Researcher: The target is a DUF3592 domain-containing protein from Edaphobacter sp.

Target sequence: MAGLVLDVLIEYLCRGITLMIRSIRSMKWPTTNAKVTGSERTSFACEVARISFSYKVADILYEGKQVVPFWSRNSAEQYVRFREPGTTVMVRVNPEDPGKSFLLDRVVSPGAGR

Starting nanobody, numbered sequentially along the chain: QVQLVESGGGSVQAGGSLRLSCAASGNISSINTVGWFRQAPGKEREGVAALRLSNRYPYYADSVKGRFTVSLDNAKNTVYLQMNSLKPEDTALYYCAARKKPYGSKIFSVSSYDYWGQGTQVTVSA

In silico complex, binder last:
Amino acid sequence: MAGLVLDVLIEYLCRGITLMIRSIRSMKWPTTNAKVTGSERTSFACEVARISFSYKVADILYEGKQVVPFWSRNSAEQYVRFREPGTTVMVRVNPEDPGKSFLLDRVVSPGAGR
Amino acid sequence: QVQLVESGGGSVQAGGSLRLSCAASGNISSINTVGWFRQAPGKEREGVAALRLSNRYPYYADSVKGRFTVSLDNAKNTVYLQMNSLKPEDTALYYCAARKKPYGSKIFSVSSYDYWGQGTQVTVSA
Repeated sequence: MAGLVLDVLIEYLCRGITLMIRSIRSMKWPTTNAKVTGSERTSFACEVARISFSYKVADILYEGKQVVPFWSRNSAEQYVRFREPGTTVMVRVNPEDPGKSFLLDRVVSPGAGR
Repeated sequence: QVQLVESGGGSVQAGGSLRLSCAASGNISSINTVGWFRQAPGKEREGVAALRLSNRYPYYADSVKGRFTVSLDNAKNTVYLQMNSLKPEDTALYYCAARKKPYGSKIFSVSSYDYWGQGTQVTVSA
């Protein structure tokens, strides 16, 4: 029991810190619209949403991925539900390496859920 | 350990349609994406369309968007490329390719595809 709860907490914090670092590193990158290409919830130690998305830079089609941790299944399910494939989202893209991107929480498509 | 066989190529007049097939055999459950590439004489191989198998999400090159449709028949382990409103510029040798997982971030990077078919010729006359 205590070991299982500790494992969940550790994974949640590690993934959260990783996202925070990536968010900070990408703060100066320009934003662009992207289309969600895959969206799934996975339950391991903690709940995660795995979002894949595509965007263009100079007519080249790129794919990015981001793993977002959640404490509860319901929060992860809601995150995924608002980001079905085809949904327009905003991403930051490294101008010096367009294969590097960071998914923002903002959903651009009106009516993507609520 | 994955084999891909293309078929359905041929000659057609501009404005016509063709459907290419890519029959896959071997360890298909390991495949993440199937892509269609084409190579015209004197040009480099370029991506045309791709399909993420897990959720059947399609990707298209801008030059074919709205004219080509990629799809999967899971029962036959076959990916199709429906090509409508064909133009002489579509004339090329068409290849089916598959990758086990995304290699790099570019969806149409030739180097990220592990398995390749032999190609099927498509010729579109004016």

Modeller: Every structure and effect here is predicted; none is measured.

Researcher: The first step puts histidine in place of binder Asn32, which has no steady contact, and proline in place of Lys106, which rests on target Ile60 and Tyr62. Should I expect binding to change?

Modeller: Yes, for the better in the prediction, so this becomes the incumbent. His32 grazes target Glu63 and Pro106 keeps lysine's contacts. Binder Tyr103 now engages target Ser52, Glu63 and Gly64, though binder Ser105 loses a backbone hydrogen bond. Proline may stiffen CDR3 helpfully, but neither mutation is isolated.

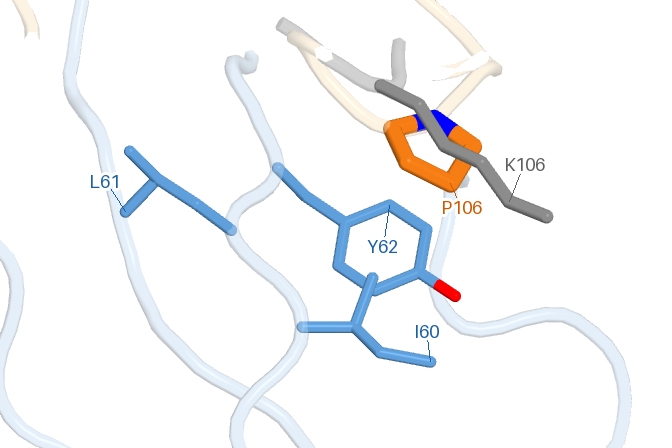
Proline (new, orange) in place of Lys106 (old, gray), beside target Ile60, Leu61 and Tyr62 (blue). Each close-up shows one of several predicted models, with close polar atoms joined by dashes; only those that persist from model to model count as bonds in the text.

Researcher: Classify glycine in place of Arg56, serine in place of Pro102, glutamine in place of Ser105 and proline in place of Val110. Only Pro102 and Ser105 reach the target, brushing Glu63 and, for Ser105, Tyr62.

Modeller: Predicted binding increases, and all four carry forward. Their own contacts explain little. Binder Arg52 gains a salt bridge and Gly104 a backbone hydrogen bond, both to target Glu63, suggesting better seated loops.

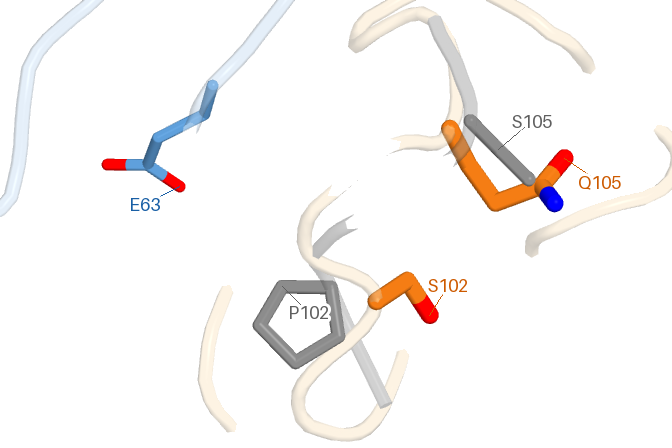
Glutamine in place of Ser105 and serine in place of Pro102, near target Glu63.

Researcher: Binder Tyr57 lies against target Thr37 and Pro85, and Pro106 against Ile60 and Tyr62. How do aspartate in place of Tyr57 and phenylalanine in place of Pro106 alter recognition?

Modeller: Modelled recognition worsens sharply, and no reliable pose emerges. A small charged group probably cannot replace the ring's packing, though phenylalanine may share the blame.

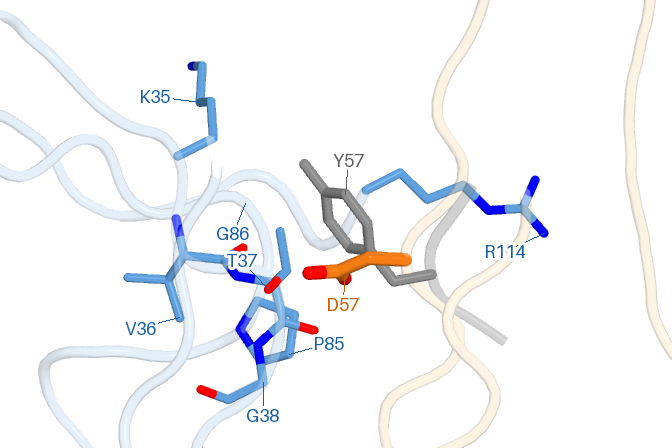
Aspartate in place of Tyr57, overlaid on the earlier pose near target Thr37 and Pro85.

Researcher: At those same contacts, which way do proline in place of Tyr57 and alanine in place of Pro106 push binding?

Modeller: Steeply downward in the prediction. They lose target Pro85 and Ile60 respectively, and binder Asn55 loses its hydrogen bond to target Thr37's backbone. Both replacements may cover too little surface.

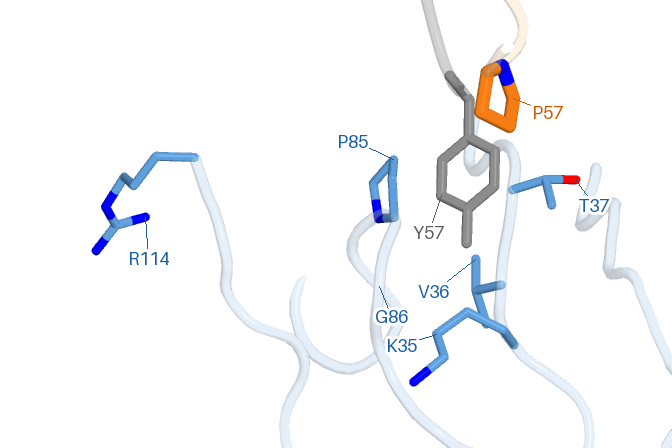
Proline in place of Tyr57, near target Thr37 and Pro85.

Researcher: Binder Tyr103 covers target Ser52 and Glu63 through Lys65, while Ile107 lies along Leu61 through Glu63. Comment on phenylalanine in place of Tyr103 with valine in place of Ile107.

Modeller: They neither favour nor disfavour predicted binding, so the incumbent stays. Phenylalanine keeps tyrosine's contacts, suggesting the hydroxyl is dispensable. Valine loses Glu63 but retains the backbone hydrogen bond to Leu61.

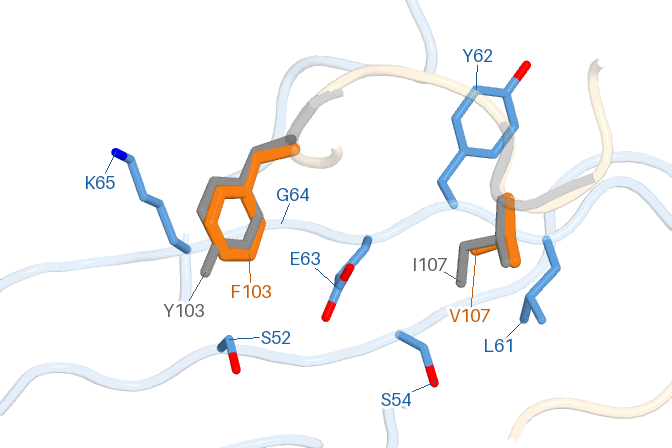
Phenylalanine in place of Tyr103 and valine in place of Ile107, near target Ser52 and Leu61 through Lys65.

Researcher: Take phenylalanine in place of Asn55, histidine in place of both Tyr57 and Tyr103, and alanine in place of Pro106, positions touching target Thr37, Pro85, Gly64 and Ile60 respectively. Is that likely to be harmful?

Modeller: Yes, predicted binding falls heavily. Phe55 trades its hydrogen bond for packing against target Gly38, Glu40 and Ser52. His57 loses Pro85, Ala106 loses Ile60, and His103 only skims target Lys65. These losses probably add up.

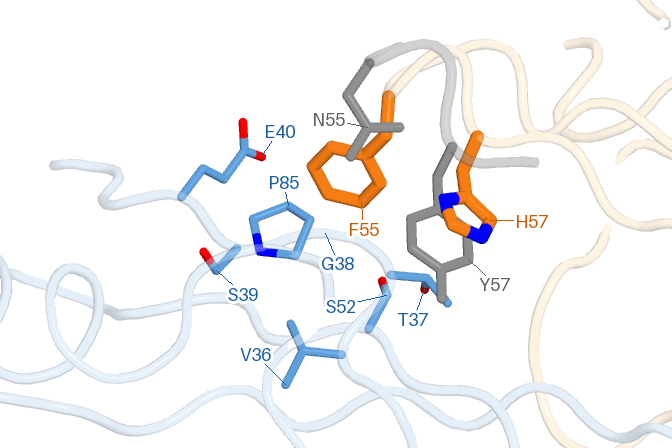
Phenylalanine in place of Asn55 and histidine in place of Tyr57, near target Thr37, Gly38 and Glu40.

Researcher: Binder Asn55 bonds to target Thr37; Tyr59 contacts Thr37 and Leu61 and hydrogen-bonds to Glu63. Do methionine in place of Asn55 and lysine in place of Tyr59 leave binding intact?

Modeller: No, it is predicted to be far worse, without a dependable pose. Methionine cannot reproduce the amide's hydrogen bond, and lysine probably packs less well than a ring.

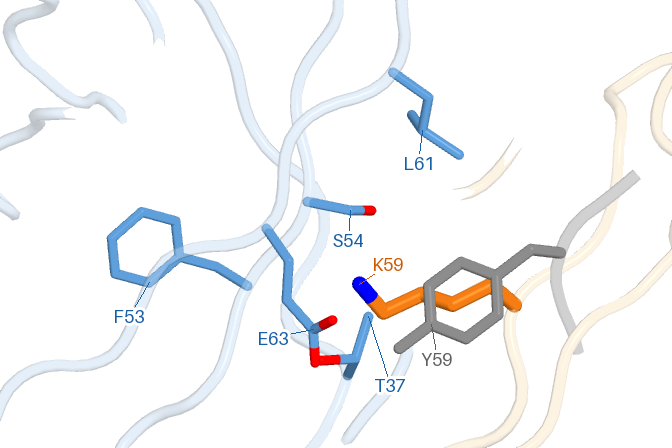
Lysine in place of Tyr59, near target Thr37, Leu61 and Glu63.

Researcher: Classify threonine in place of Arg52 with glutamine in place of Tyr59. Arginine bridges target Glu40 and Glu63 and hydrogen-bonds to Ser52; tyrosine meets Thr37, Leu61 and Glu63.

Modeller: Computed binding decreases. Thr52 hardly reaches Glu63. Gln59 keeps Leu61 and bonds to target Ser54, which apparently cannot offset the lost salt bridges and ring packing.

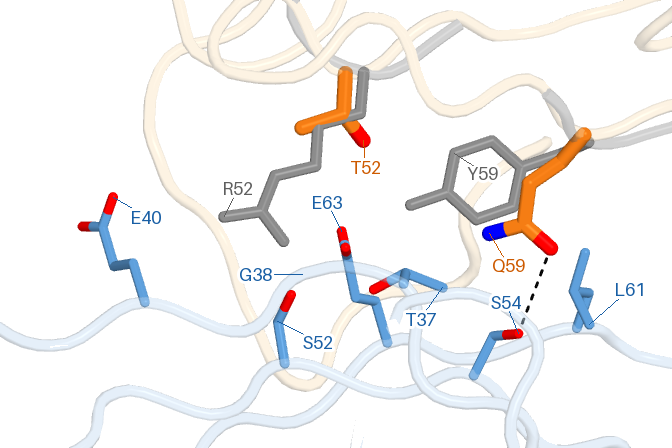
Glutamine in place of Tyr59 and threonine in place of Arg52, near target Glu40, Ser54 and Glu63.

Researcher: How does recognition respond to phenylalanine in place of that same Tyr59, with asparagine in place of Asp114, which has no steady contact?

Modeller: Predicted recognition improves, giving a new incumbent. Phe59 gives up the bond to target Glu63 and packs against Thr37, Ser54 and Leu61. The ring seems to matter more than the hydroxyl, although removing Asp114's charge could contribute.

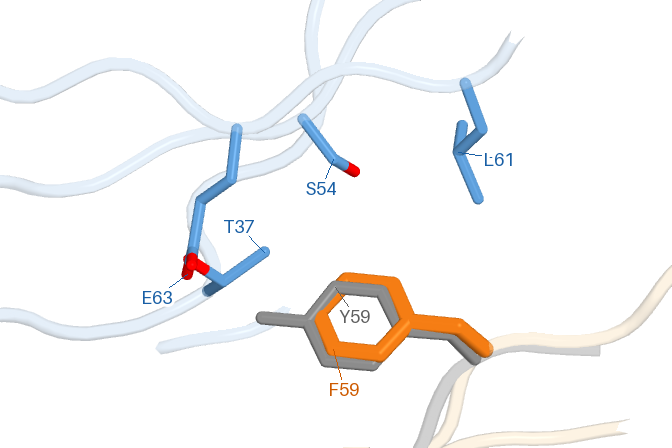
Phenylalanine in place of Tyr59, near target Thr37, Ser54, Leu61 and Glu63.

Researcher: Binder Arg52 now engages target Thr37, Ser52 and Glu63, while Tyr103 still covers Ser52 and Glu63 through Lys65. Which way does serine in place of both push binding?

Modeller: Far downward, as modelled. Serine scarcely contacts the target from 52 and has no steady contact from 103. Binder His32 and Gly104 also lose hydrogen bonds to target Glu63. Serine looks too short for either site.

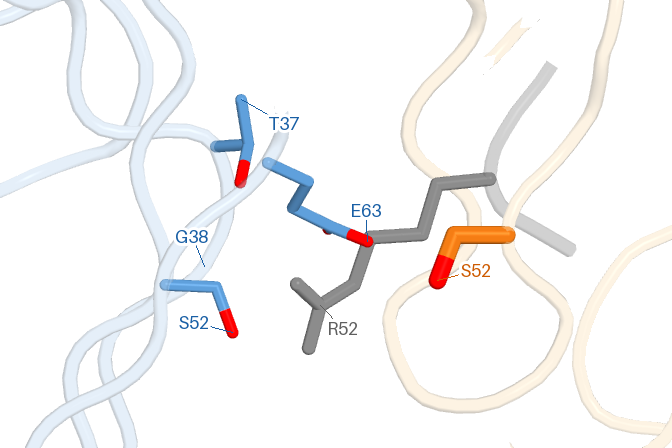
Serine in place of Arg52, near target Thr37, Ser52 and Glu63.

Researcher: Comment on asparagine in place of His32, which hydrogen-bonds to target Glu63, and serine in place of Gln105, which brushes Tyr62 and Glu63.

Modeller: These reversions disfavour predicted binding. Ser105 keeps the same faint contacts while Asn32 has no steady one, so the lost hydrogen bond is the likelier cause.

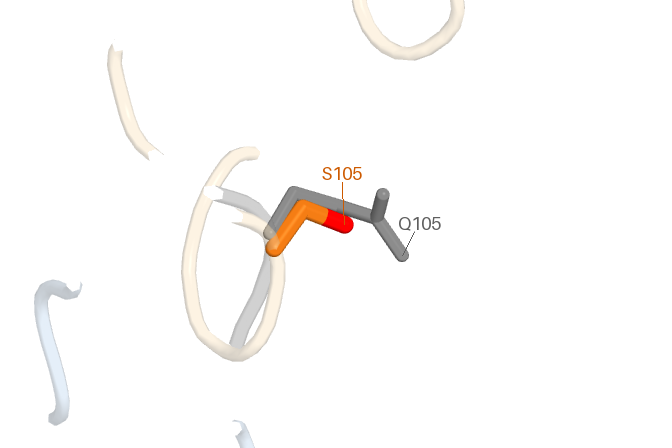
Serine in place of Gln105, with no target residue close enough to draw.

Researcher: Is arginine in place of Tyr57 likely harmful alongside serine in place of Gly104? Tyrosine rests on target Thr37 and Pro85; glycine's backbone bonds to Glu63.

Modeller: Yes, the prediction is far worse and yields no trustworthy pose. Arginine may pack poorly, and a side chain at 104 may disturb the loop.

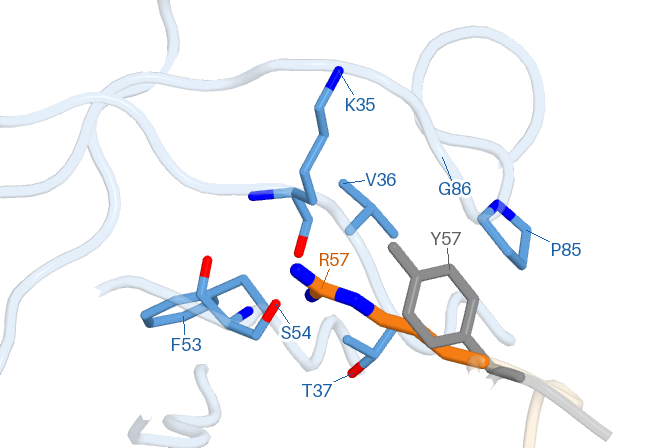
Arginine in place of Tyr57, overlaid on the earlier pose near target Thr37 and Pro85.

Researcher: Pair arginine in place of Tyr57 with tryptophan in place of Tyr103, the ring over target Ser52 and Glu63 through Lys65. Should binding change?

Modeller: Yes, much for the worse in the prediction. Trp103 retains tyrosine's contacts, but Arg57 misses target Pro85 and binder His32 loses Glu63. I suspect arginine, without clearing tryptophan's bulk.

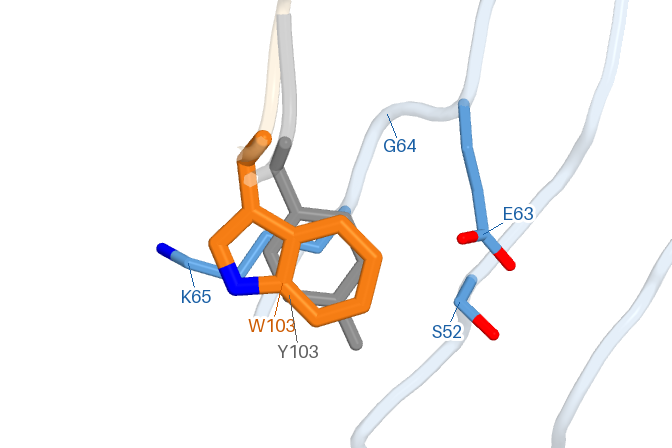
Tryptophan in place of Tyr103, near target Ser52, Glu63, Gly64 and Lys65.

Researcher: Classify leucine in place of Ile107, which lines target Leu61 through Glu63, with glutamate in place of Phe108, which grazes Leu61.

Modeller: Expected binding decreases. Leu107 keeps its backbone bond but packs only against Leu61. Unlike isoleucine and valine, it lacks the beta branch that may suit this site. Glu108 also brings like charge near target Asp59.

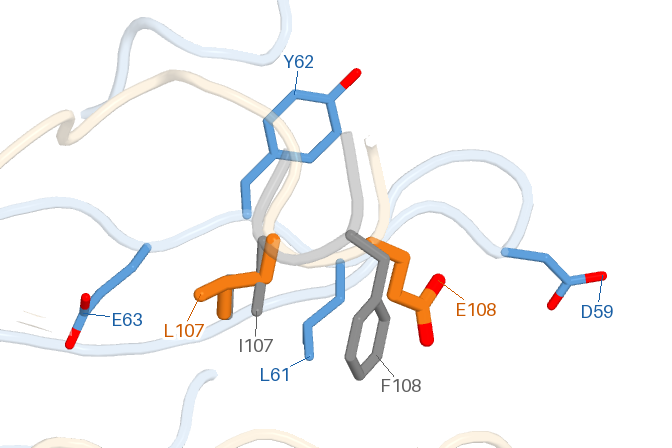
Leucine in place of Ile107 and glutamate in place of Phe108, near target Asp59, Leu61 and Tyr62.

Researcher: How do leucine in place of Arg52, tyrosine in place of Phe59, proline in place of Ser102 and serine in place of Gln105 alter recognition? Arg52 bridges target Glu63, Phe59 covers Thr37, Ser54 and Leu61, and the others make little or no contact.

Modeller: Modelled recognition worsens greatly. Tyr59 matches phenylalanine's packing, but Leu52 keeps only Thr37, and binder Gly104 loses its backbone bond. Binder Arg99 now pairs with Glu63, apparently a poor substitute for Arg52.

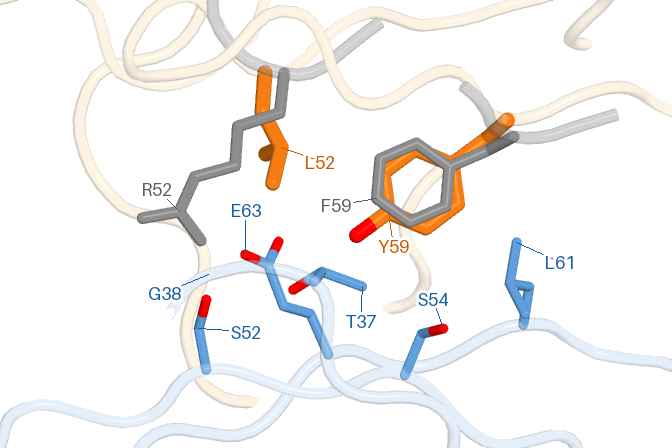
Tyrosine in place of Phe59 and leucine in place of Arg52, near target Thr37, Leu61 and Glu63.

Researcher: Which way do leucine in place of Tyr57 and lysine in place of Tyr103 push binding? Those rings cover target Thr37 and Pro85, and Ser52 and Glu63 through Lys65.

Modeller: Sharply downward in the prediction, with no credible pose. Both sites may need a broad, flat side chain.

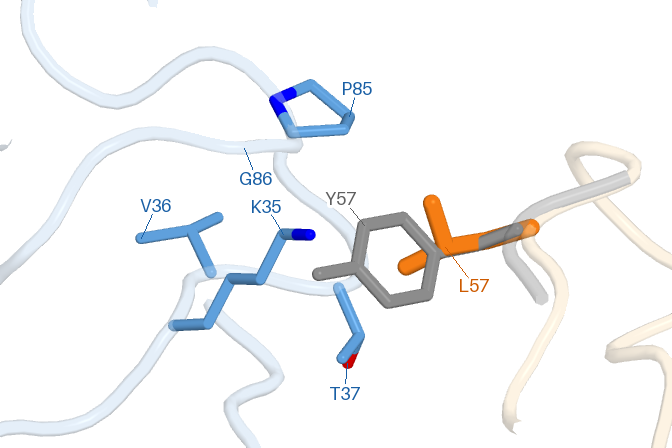
Leucine in place of Tyr57, near target Thr37 and Pro85.

Researcher: Comment on asparagine in place of Arg52, target Glu63's salt-bridge partner, with valine in place of Pro106, against target Ile60 and Tyr62.

Modeller: They strongly disfavour predicted binding. Val106 keeps both contacts, but Asn52 offers Glu63 only a neutral hydrogen bond. Binder His32 loses Glu63, and Asp62 loses its salt bridge to target Lys56. Arginine's charge and reach probably matter.

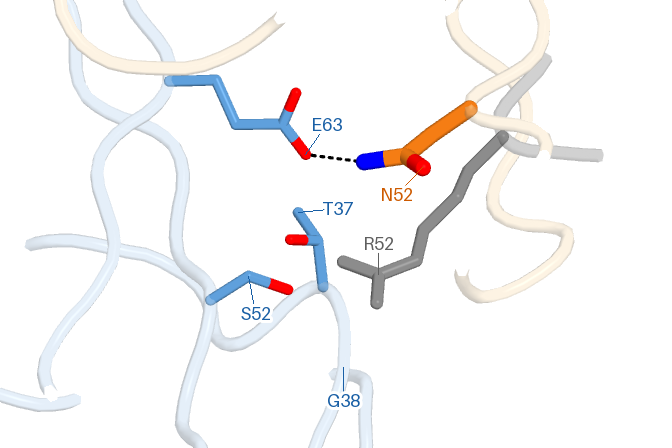
Asparagine in place of Arg52, near target Thr37, Ser52 and Glu63.

Researcher: Which design is best overall?

Modeller: The one combining steps one, two and nine, predicted to bind far better than the start, with a confidently modelled interface: QVQLVESGGGSVQAGGSLRLSCAASGNISSIHTVGWFRQAPGKEREGVAALRLSNGYPFYADSVKGRFTVSLDNAKNTVYLQMNSLKPEDTALYYCAARKKSYGQPIFSPSSYNYWGQGTQVTVSA

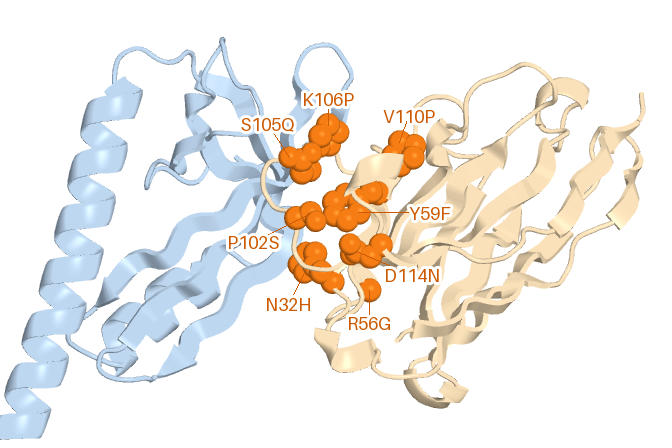
The final complex, target pale blue and binder pale orange, with changed side chains as orange spheres.

Researcher: What does this target want from a binder?

Modeller: The predictions favour surrounding target Glu63 with binder Arg52's charge and hydrogen bonds from His32 and Gly104's backbone. They favour aromatic rings for packing: tyrosine at 57, phenylalanine at 59, and either at 103. Binder Pro106 and isoleucine or valine at 107 suit the target's Ile60 to Tyr62 stretch, while Asn55 bonds to target Thr37's backbone.

They argue against shortening or neutralising Arg52, exchanging those rings for small or charged side chains, and perhaps placing an acid at 108. Since the mutations always come in groups, each single-position preference remains an inference.